Shaping a nanobody against a fungal tetratricopeptide repeat protein

The target, a tetratricopeptide repeat-domain-containing protein from leotiomyceta, poses a problem of mixed chemistry. Its helices present leucine, valine and alanine close to amides and charged groups, so a binder must cover greasy surface without stranding polar atoms. Nothing here is measured in a lab: all structures and outcomes are computed.

Target sequence: MGSERLAAALEKGVLVKTRRILGDEHPDTITAMNNLAITLGDMRKLEEAAAMRKEVLEKRQRILGDEHPASVQSKTALAANVENLSRPTKRPRIS

Starting nanobody: QVQLVESGGGLVQPGRSLRLSCAASGYTISNSLAAWYRQAPGKQRELVASILFDDETFYADSVKGRFTISRDNGKNTVYLQMNSLKPEDTAVYYCNVGNKEYWGQGTQVTVSS

Predicted complex (target, then binder):
Amino acid sequence: MGSERLAAALEKGVLVKTRRILGDEHPDTITAMNNLAITLGDMRKLEEAAAMRKEVLEKRQRILGDEHPASVQSKTALAANVENLSRPTKRPRIS
Amino acid sequence: QVQLVESGGGLVQPGRSLRLSCAASGYTISNSLAAWYRQAPGKQRELVASILFDDETFYADSVKGRFTISRDNGKNTVYLQMNSLKPEDTAVYYCNVGNKEYWGQGTQVTVSS
């Protein structure tokens, strides 16, 4: 929990900075969003993670196309996240 | 494609030092957060140190004062200087250079008498 919380705080700071400097649609901004979503999932903040993963997916699909490997990966990650929201399990980790 | 190669691990006695290197390709480290993580057997991967693109650094409490993260943008390489090593530092060390979808193989650090 302490290590994940630190990682989330740093990743949130990176996201804010990259969004400001590079814009919402820049690949580095989208990567920063995805990193934070992964960490939120590890922290069991699944609703927040899913919301952010959906935004990542939408941006990747628009910029790269639905069939691009990054878009496919994002779609798979979101689906897994949503599945874990529907199942109260002991280990709801999303990668 | 992003590729990460960690190196510099080994078996050392407590109190000794090691320097880990992470060579990145397909990605420019000067524009993102770089970090070292470690994973001991049976435990989750944990953040050890990070360096932001403005050179601000952050450390886990367990390594603060002993470990130093740095980077060489000319070599596109991130380093972890590990001093005063303890048995509790035994783990596989992984670097990450701003994309948590990609990880290298890691480098083993074993601190034992």
């Amino acid at each position: 929990m302490g290590s994940e919380r630190l990682a989330a705080a740093l990743e949130k700071g990176v996201l804010v900075k990259t969004r400001r400097i590079l814009g919402d649609e820049h690949p580095d901004t989208i990567t920063a969003m995805n990193n934070l979503a992964i960490t939120l999932g590890d922290m069991r903040k699944l609703e927040e993670a899913a919301a952010m993963r959906k935004e990542v997916l939408e941006k990747r699909q628009r910029i790269l196309g639905d069939e691009h490997p990054a878009s496919v990966q994002s779609k798979t990650a979101l689906a897994a996240n949503v599945e874990n929201l529907s199942r109260p399990t002991k280990r709801p980790r999303i990668s | 494609q992003v590729q990460l190669v960690e190196s510099g691990g080994g078996l050392v006695q407590p109190g000794r030092s090691l320097r880990l290197s992470c060579a990145a390709s397909g990605y420019t480290i000067s524009n993102s957060l770089a970090a070292w993580y470690r994973q001991a057997p049976g435990k989750q991967r944990e953040l050890v140190a990070s360096i932001l693109f403005d050179d601000e650094t952050f450390y886990a409490d367990s390594v603060k004062g002993r470990f130093t993260i740095s980077r060489d943008n000319g070599k596109n390489t991130v380093y972890l200087q590990m001093n005063s090593l303890k048995p509790e530092d035994t783990a596989v060390y992984y670097c990450n250079v701003g994309n948590k979808e990609y990880w290298g193989q890691g480098t083993q650090v074993t601190v034992s008498s």

Residues are numbered sequentially along each chain, not by an antibody scheme. Each mutant is built on and compared with the current lead, initially the starting nanobody.

1. Q: The binder's Lys100, in CDR3, forms a salt bridge with target Glu11, hydrogen bonds to Thr39 and, through its backbone, Asn35, and packs against Asn35 and Ile38. Is Lys100 to Arg likely to hurt binding?

A: Yes, it is predicted to hurt, and the lead stands. No reliable bound arrangement emerges. Arginine keeps the charge, so its broader tip may be the difficulty.

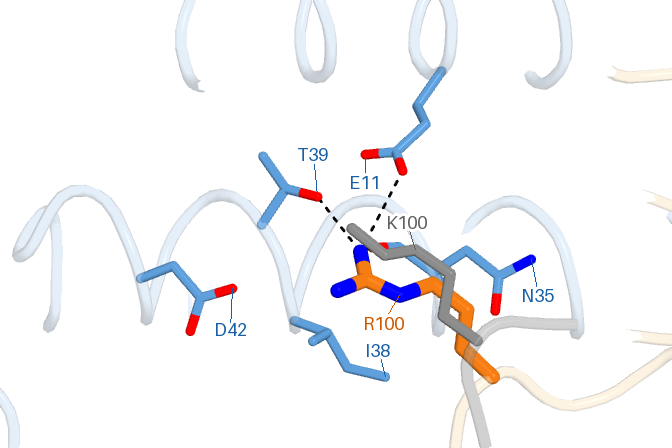
Lys100 to Arg near target Glu11, Asn35, Ile38 and Thr39, with the old side chain gray, the new one orange and target residues blue. Only one of the repeated predictions is pictured each time, with dashes for its possible hydrogen bonds; the description keeps to bonds found in a majority of the models.

2. Q: Next door, binder Glu101 hydrogen bonds to target Asn34 and Gln73, rests against Gln73 and pairs with Arg60. What does Glu101 to Pro do to binding strength?

A: Predicted strength falls sharply, and the mutation is dropped. The complex becomes uncertain, probably because proline offers no carboxylate and constrains the backbone.

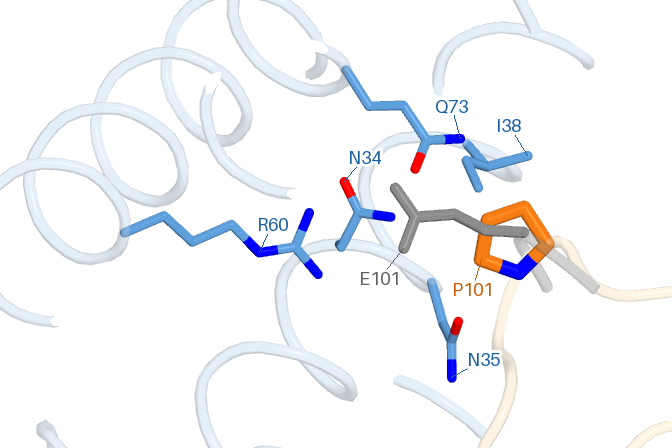
Glu101 to Pro, overlaid on the earlier pose, with target Asn34, Arg60 and Gln73.

3. Q: Phe53, in the binder's CDR2, lies against target Lys17. Is the Phe53 to Asp mutant a poorer binder than the current lead?

A: Yes, a far poorer one by prediction, with no dependable placement. An acid near lysine sounds attractive, but the surrounding target surface includes Val14 and Ile21, which may disfavor a charge.

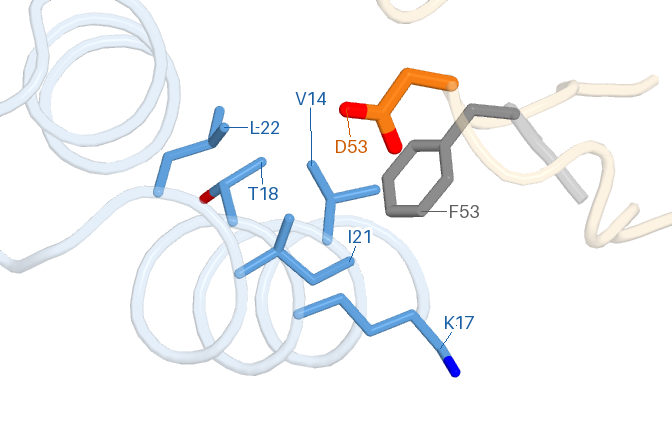
Phe53 to Asp beside target Val14, Lys17, Thr18 and Ile21.

4. Q: Binder Asn31, in CDR1, only grazes target Asp28. Would Asn31 to Met harm the interaction?

A: Yes, the predicted harm is large, so Asn31 stays. The mutant finds no convincing fit, which so faint an original contact does not explain.

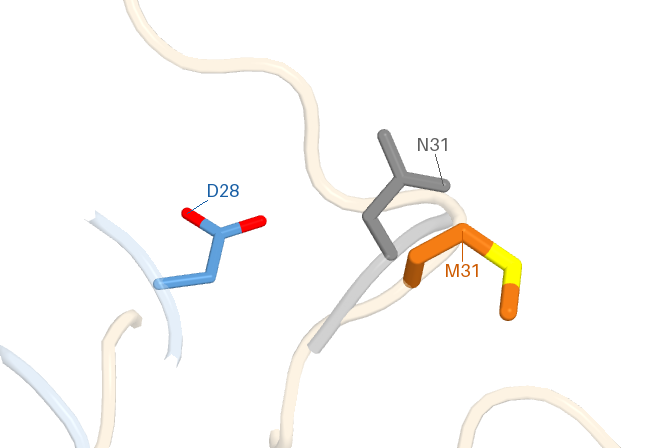
Asn31 to Met, overlaid on the earlier pose, near target Asp28.

5. Q: Binder Phe53 still rests on target Lys17. How does Phe53 to Leu affect binding strength?

A: Predicted strength increases, and this mutant becomes the lead. Leu53 makes no lasting target contact, but the nanobody shifts and its Phe58 gains packing on target Leu6. Removing the ring may allow better seating, provided the replacement is nonpolar like leucine rather than charged like aspartate.

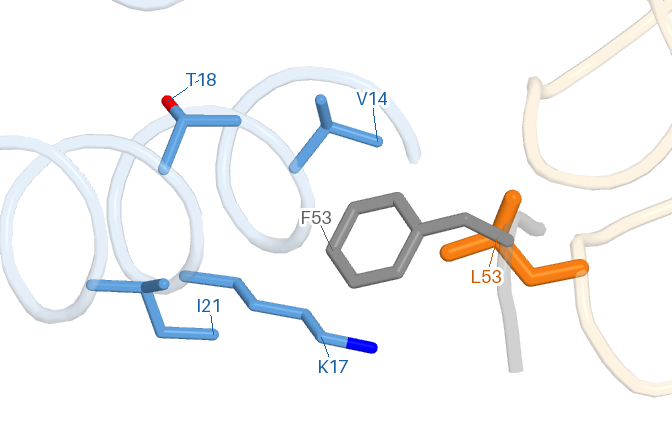
Phe53 to Leu beside target Val14, Lys17, Thr18 and Ile21.

6. Q: Leu52, in the binder's CDR2, has no consistent contact with the target. Does Leu52 to Arg make a poorer binder?

A: Yes, it is predicted to be much poorer and is set aside. Its position on the target is unresolved. No lost contact accounts for this, though a long, charged side chain may be awkward near target Leu10.

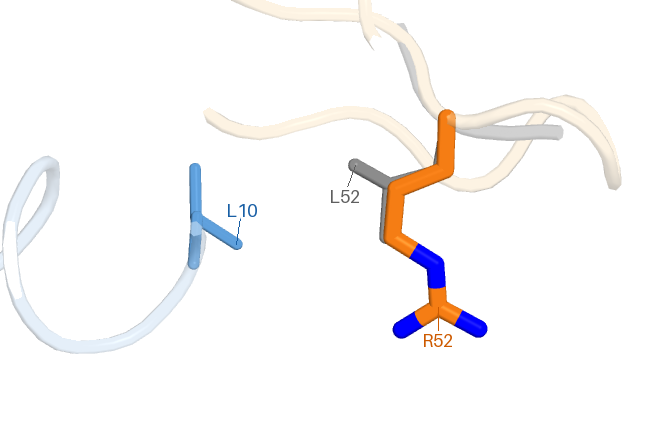
Leu52 to Arg, overlaid on the earlier pose, near target Leu10.

7. Q: Ala34, in the binder's CDR1, likewise makes no regular target contact. Is Ala34 to Thr likely to weaken the interaction?

A: No, it is predicted to help, and it joins Leu53 in the lead. Thr34 also stays off the target, so contacts offer no explanation. Its branched side chain might brace the nanobody internally.

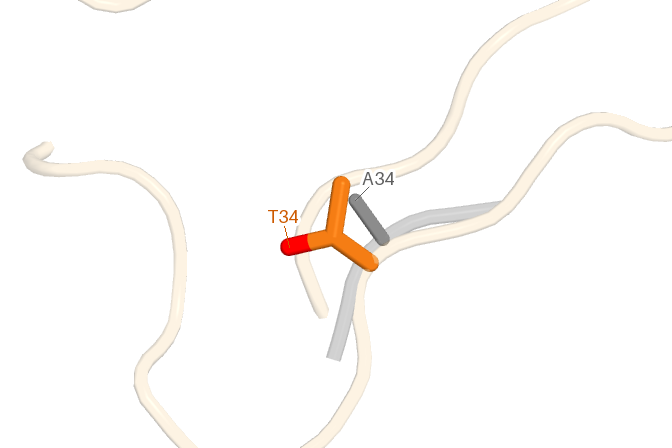
Ala34 to Thr, with no target residue close enough to draw.

8. Q: In the current lead, binder Glu101 hydrogen bonds to target Asn34, pairs with Arg60 and packs on Gln73. What is the impact of Glu101 to His?

A: Computed binding strength drops steeply, and glutamate stays. No trustworthy complex forms. Histidine can hydrogen bond but, like proline, lacks the negative charge that target Arg60 appears to need.

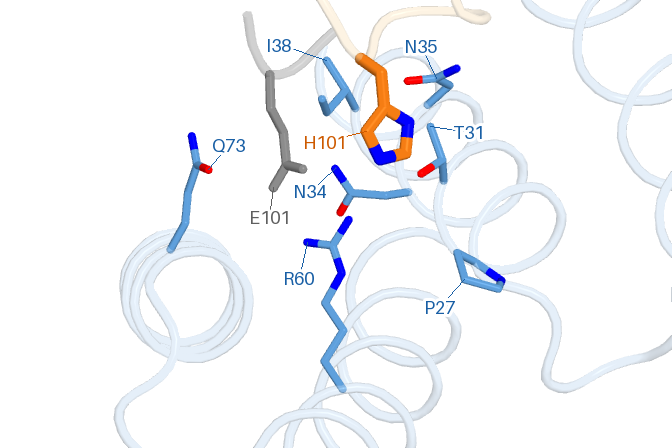
Glu101 to His, overlaid on the earlier pose, with target Asn34, Arg60 and Gln73.

9. Q: Binder Ser32 in CDR1 brushes target Val14, while Ser50 in CDR2 brushes Leu10. Do Ser32 to Leu and Ser50 to Pro together give a poorer binder?

A: No, the mutant is a better binder by prediction, and both mutations carry forward. Leu32 packs against target Asp28, Thr31 and Ala32, Pro50 sits on target Leu10, and binder Asn31 now meets target Lys17. Nonpolar side chains plausibly fill space the serines left open, though neither mutation can be credited alone.

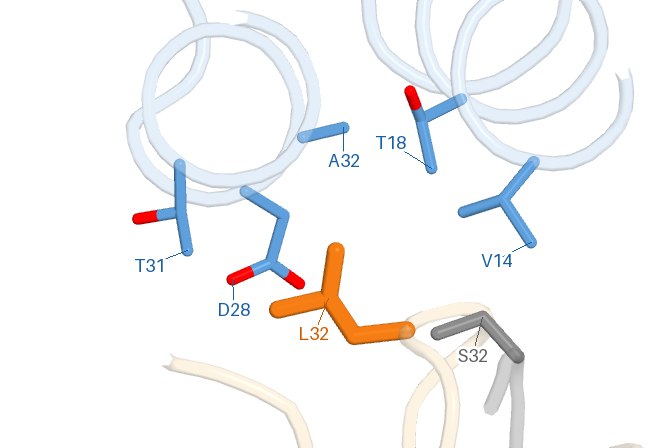
Ser32 to Leu among target Val14, Asp28, Thr31 and Ala32.

10. Q: Binder Phe58 in CDR2 covers target Leu10, and Lys100 engages target Glu11, Asn35, Ile38 and Thr39. Would Phe58 to Trp with Lys100 to Tyr hurt?

A: Yes, severely in the prediction, and neither is kept. The binding geometry is left in doubt. Tyrosine cannot make the salt bridge and tryptophan may crowd its site, but their effects are inseparable here.

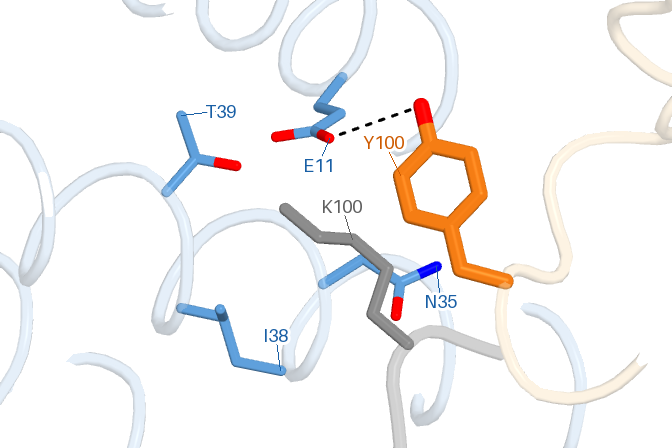
Lys100 to Tyr near target Glu11, Asn35, Ile38 and Thr39.

11. Q: Binder Pro50 and Phe58 both press on target Leu10. How do Pro50 to Thr and Phe58 to Met together alter binding strength?

A: It is expected to decrease, leaving the lead unchanged. Met58 still packs on target Leu10, but Thr50 hardly reaches it. Binder Asn31 loses target Lys17, while framework Gln44 gains a hydrogen bond to the backbone of target Asp42. Looser coverage of Leu10 may be the cost.

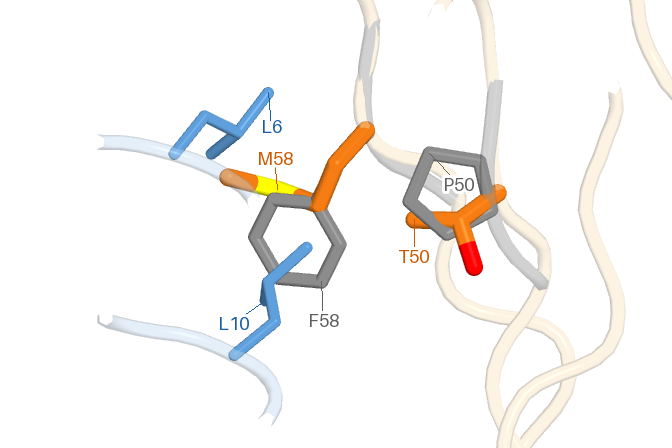
Pro50 to Thr and Phe58 to Met beside target Leu6 and Leu10.

12. Q: Binder Glu101 still contacts target Asn34, Arg60 and Gln73. Does Glu101 to Pro, now made on the current lead, give a poorer binder?

A: Yes, far poorer in the model, and it is again discarded for lack of a credible complex. Gains elsewhere apparently cannot replace this glutamate.

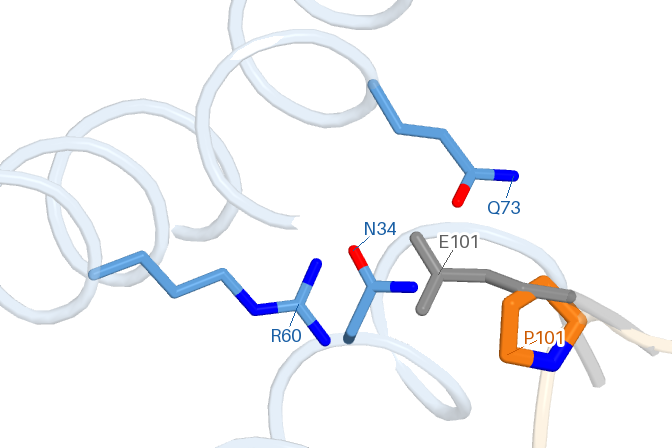
Glu101 to Pro, overlaid on the earlier pose, with target Asn34, Arg60 and Gln73.

13. Q: Binder Phe58 lies on target Leu10, and the backbone of Gly98, in CDR3, hydrogen bonds to target Asn35. Is Phe58 to Leu with Gly98 to Ser likely to hurt?

A: Yes, a large loss is predicted, and the lead holds. The docking is unreliable. Leucine may cover less surface, or serine may disturb a backbone shape that glycine permits.

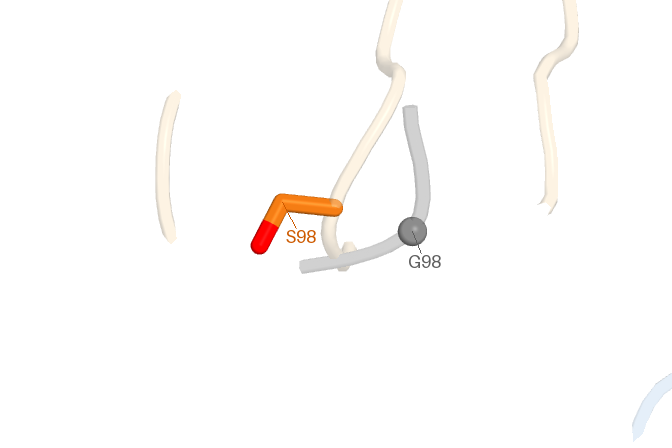
Gly98 to Ser, overlaid on the earlier pose, with no target residue close enough to draw.

14. Q: Binder Leu32 nestles against target Asp28, Thr31 and Ala32. What does Leu32 to Arg do to binding strength?

A: Predicted strength decreases, so leucine remains. Arg32 forms a salt bridge with target Asp28 but gives up the packing. Binder Leu52 gains target Leu10, while Asn31 loses target Lys17. The charge pair seems worth less than leucine's snug fit.

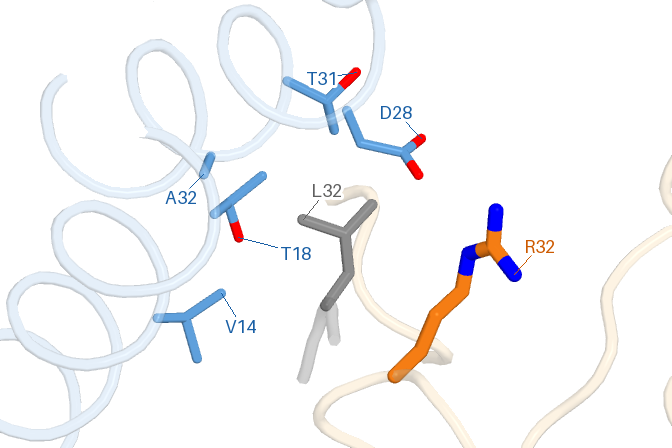
Leu32 to Arg among target Val14, Asp28, Thr31 and Ala32.

15. Q: Binder Phe58 packs on target Leu10, while Lys100 reaches target Glu11, Asn35, Ile38 and Thr39. Is the mutant with Phe58 to Tyr and Lys100 to Ser a poorer binder?

A: Yes, it is computed to be much poorer and is not retained. No clear binding mode appears. Serine lacks lysine's reach and charge, although tyrosine's added hydroxyl could also contribute.

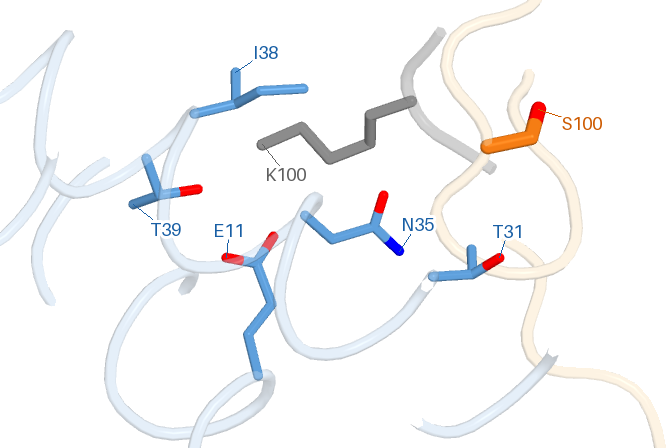
Lys100 to Ser, overlaid on the earlier pose, near target Glu11, Asn35, Ile38 and Thr39.

16. Q: Binder Leu33, in CDR1, now rests on target Leu10, and Glu101 contacts target Asn34, Arg60 and Gln73. Would Leu33 to Pro with Glu101 to Met damage the interaction?

A: Yes, the predicted damage is heavy, and both are rejected. The nanobody cannot be placed with assurance. Methionine removes the charge, as the other replacements here do, and proline may separately distort CDR1.

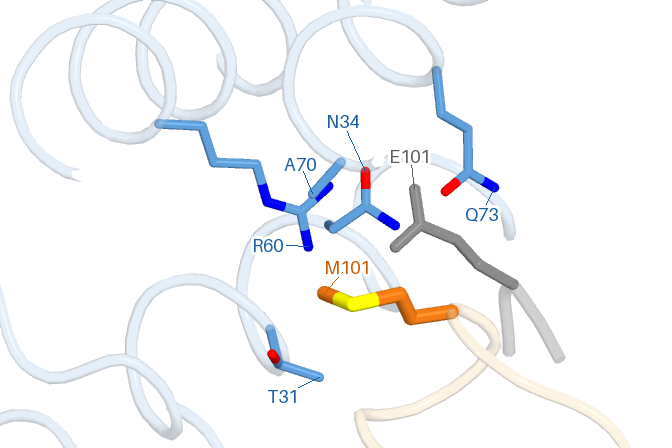
Glu101 to Met near target Asn34, Arg60 and Gln73.

The best design overall is the ninth mutant, carrying Ser32 to Leu, Ala34 to Thr, Ser50 to Pro and Phe53 to Leu. It is predicted to bind far better than the start, with a confidently modelled interface.

Final nanobody: QVQLVESGGGLVQPGRSLRLSCAASGYTISNLLTAWYRQAPGKQRELVAPILLDDETFYADSVKGRFTISRDNGKNTVYLQMNSLKPEDTAVYYCNVGNKEYWGQGTQVTVSS

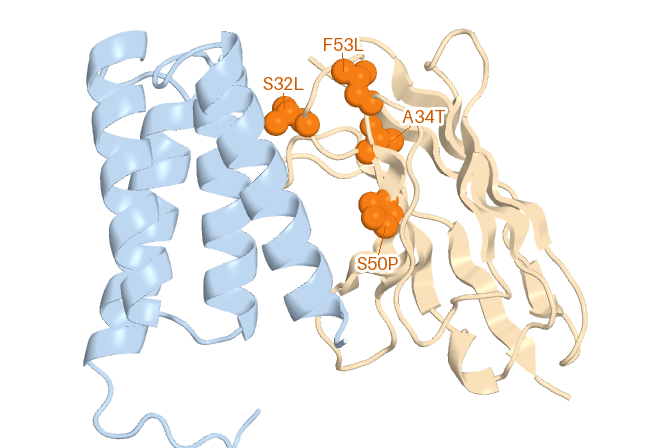
The final complex, with the target pale blue, the binder pale orange and side chains that differ from the start as orange spheres.

What does this target want? The predictions favor a precise polar grip from CDR3: lysine at binder position 100 for target Glu11 and Thr39, and glutamate at 101 for target Arg60 and Asn34. Alongside them, binder Gly98 offers its backbone to target Asn35, and Asn99 rests on target Thr31.

They also favor nonpolar packing, with binder Leu33, Pro50 and Phe58 around target Leu10, and binder Leu32 against target Asp28, Thr31 and Ala32. Framework Leu47 covers target Leu6 and Ala7 and hydrogen bonds through its backbone to Ser3. Binder Phe58 and Gly98 are changed only in pairs, so their individual requirements remain uncertain. Away from direct contact, the models prefer leucine at 53 and threonine at 34.

The predictions argue against replacing either CDR3 charge, even lysine with arginine, and against methionine at binder position 31, arginine at 32 or 52, and aspartate at 53. On this surface, a nearby opposite charge is not reason enough to give up a nonpolar side chain.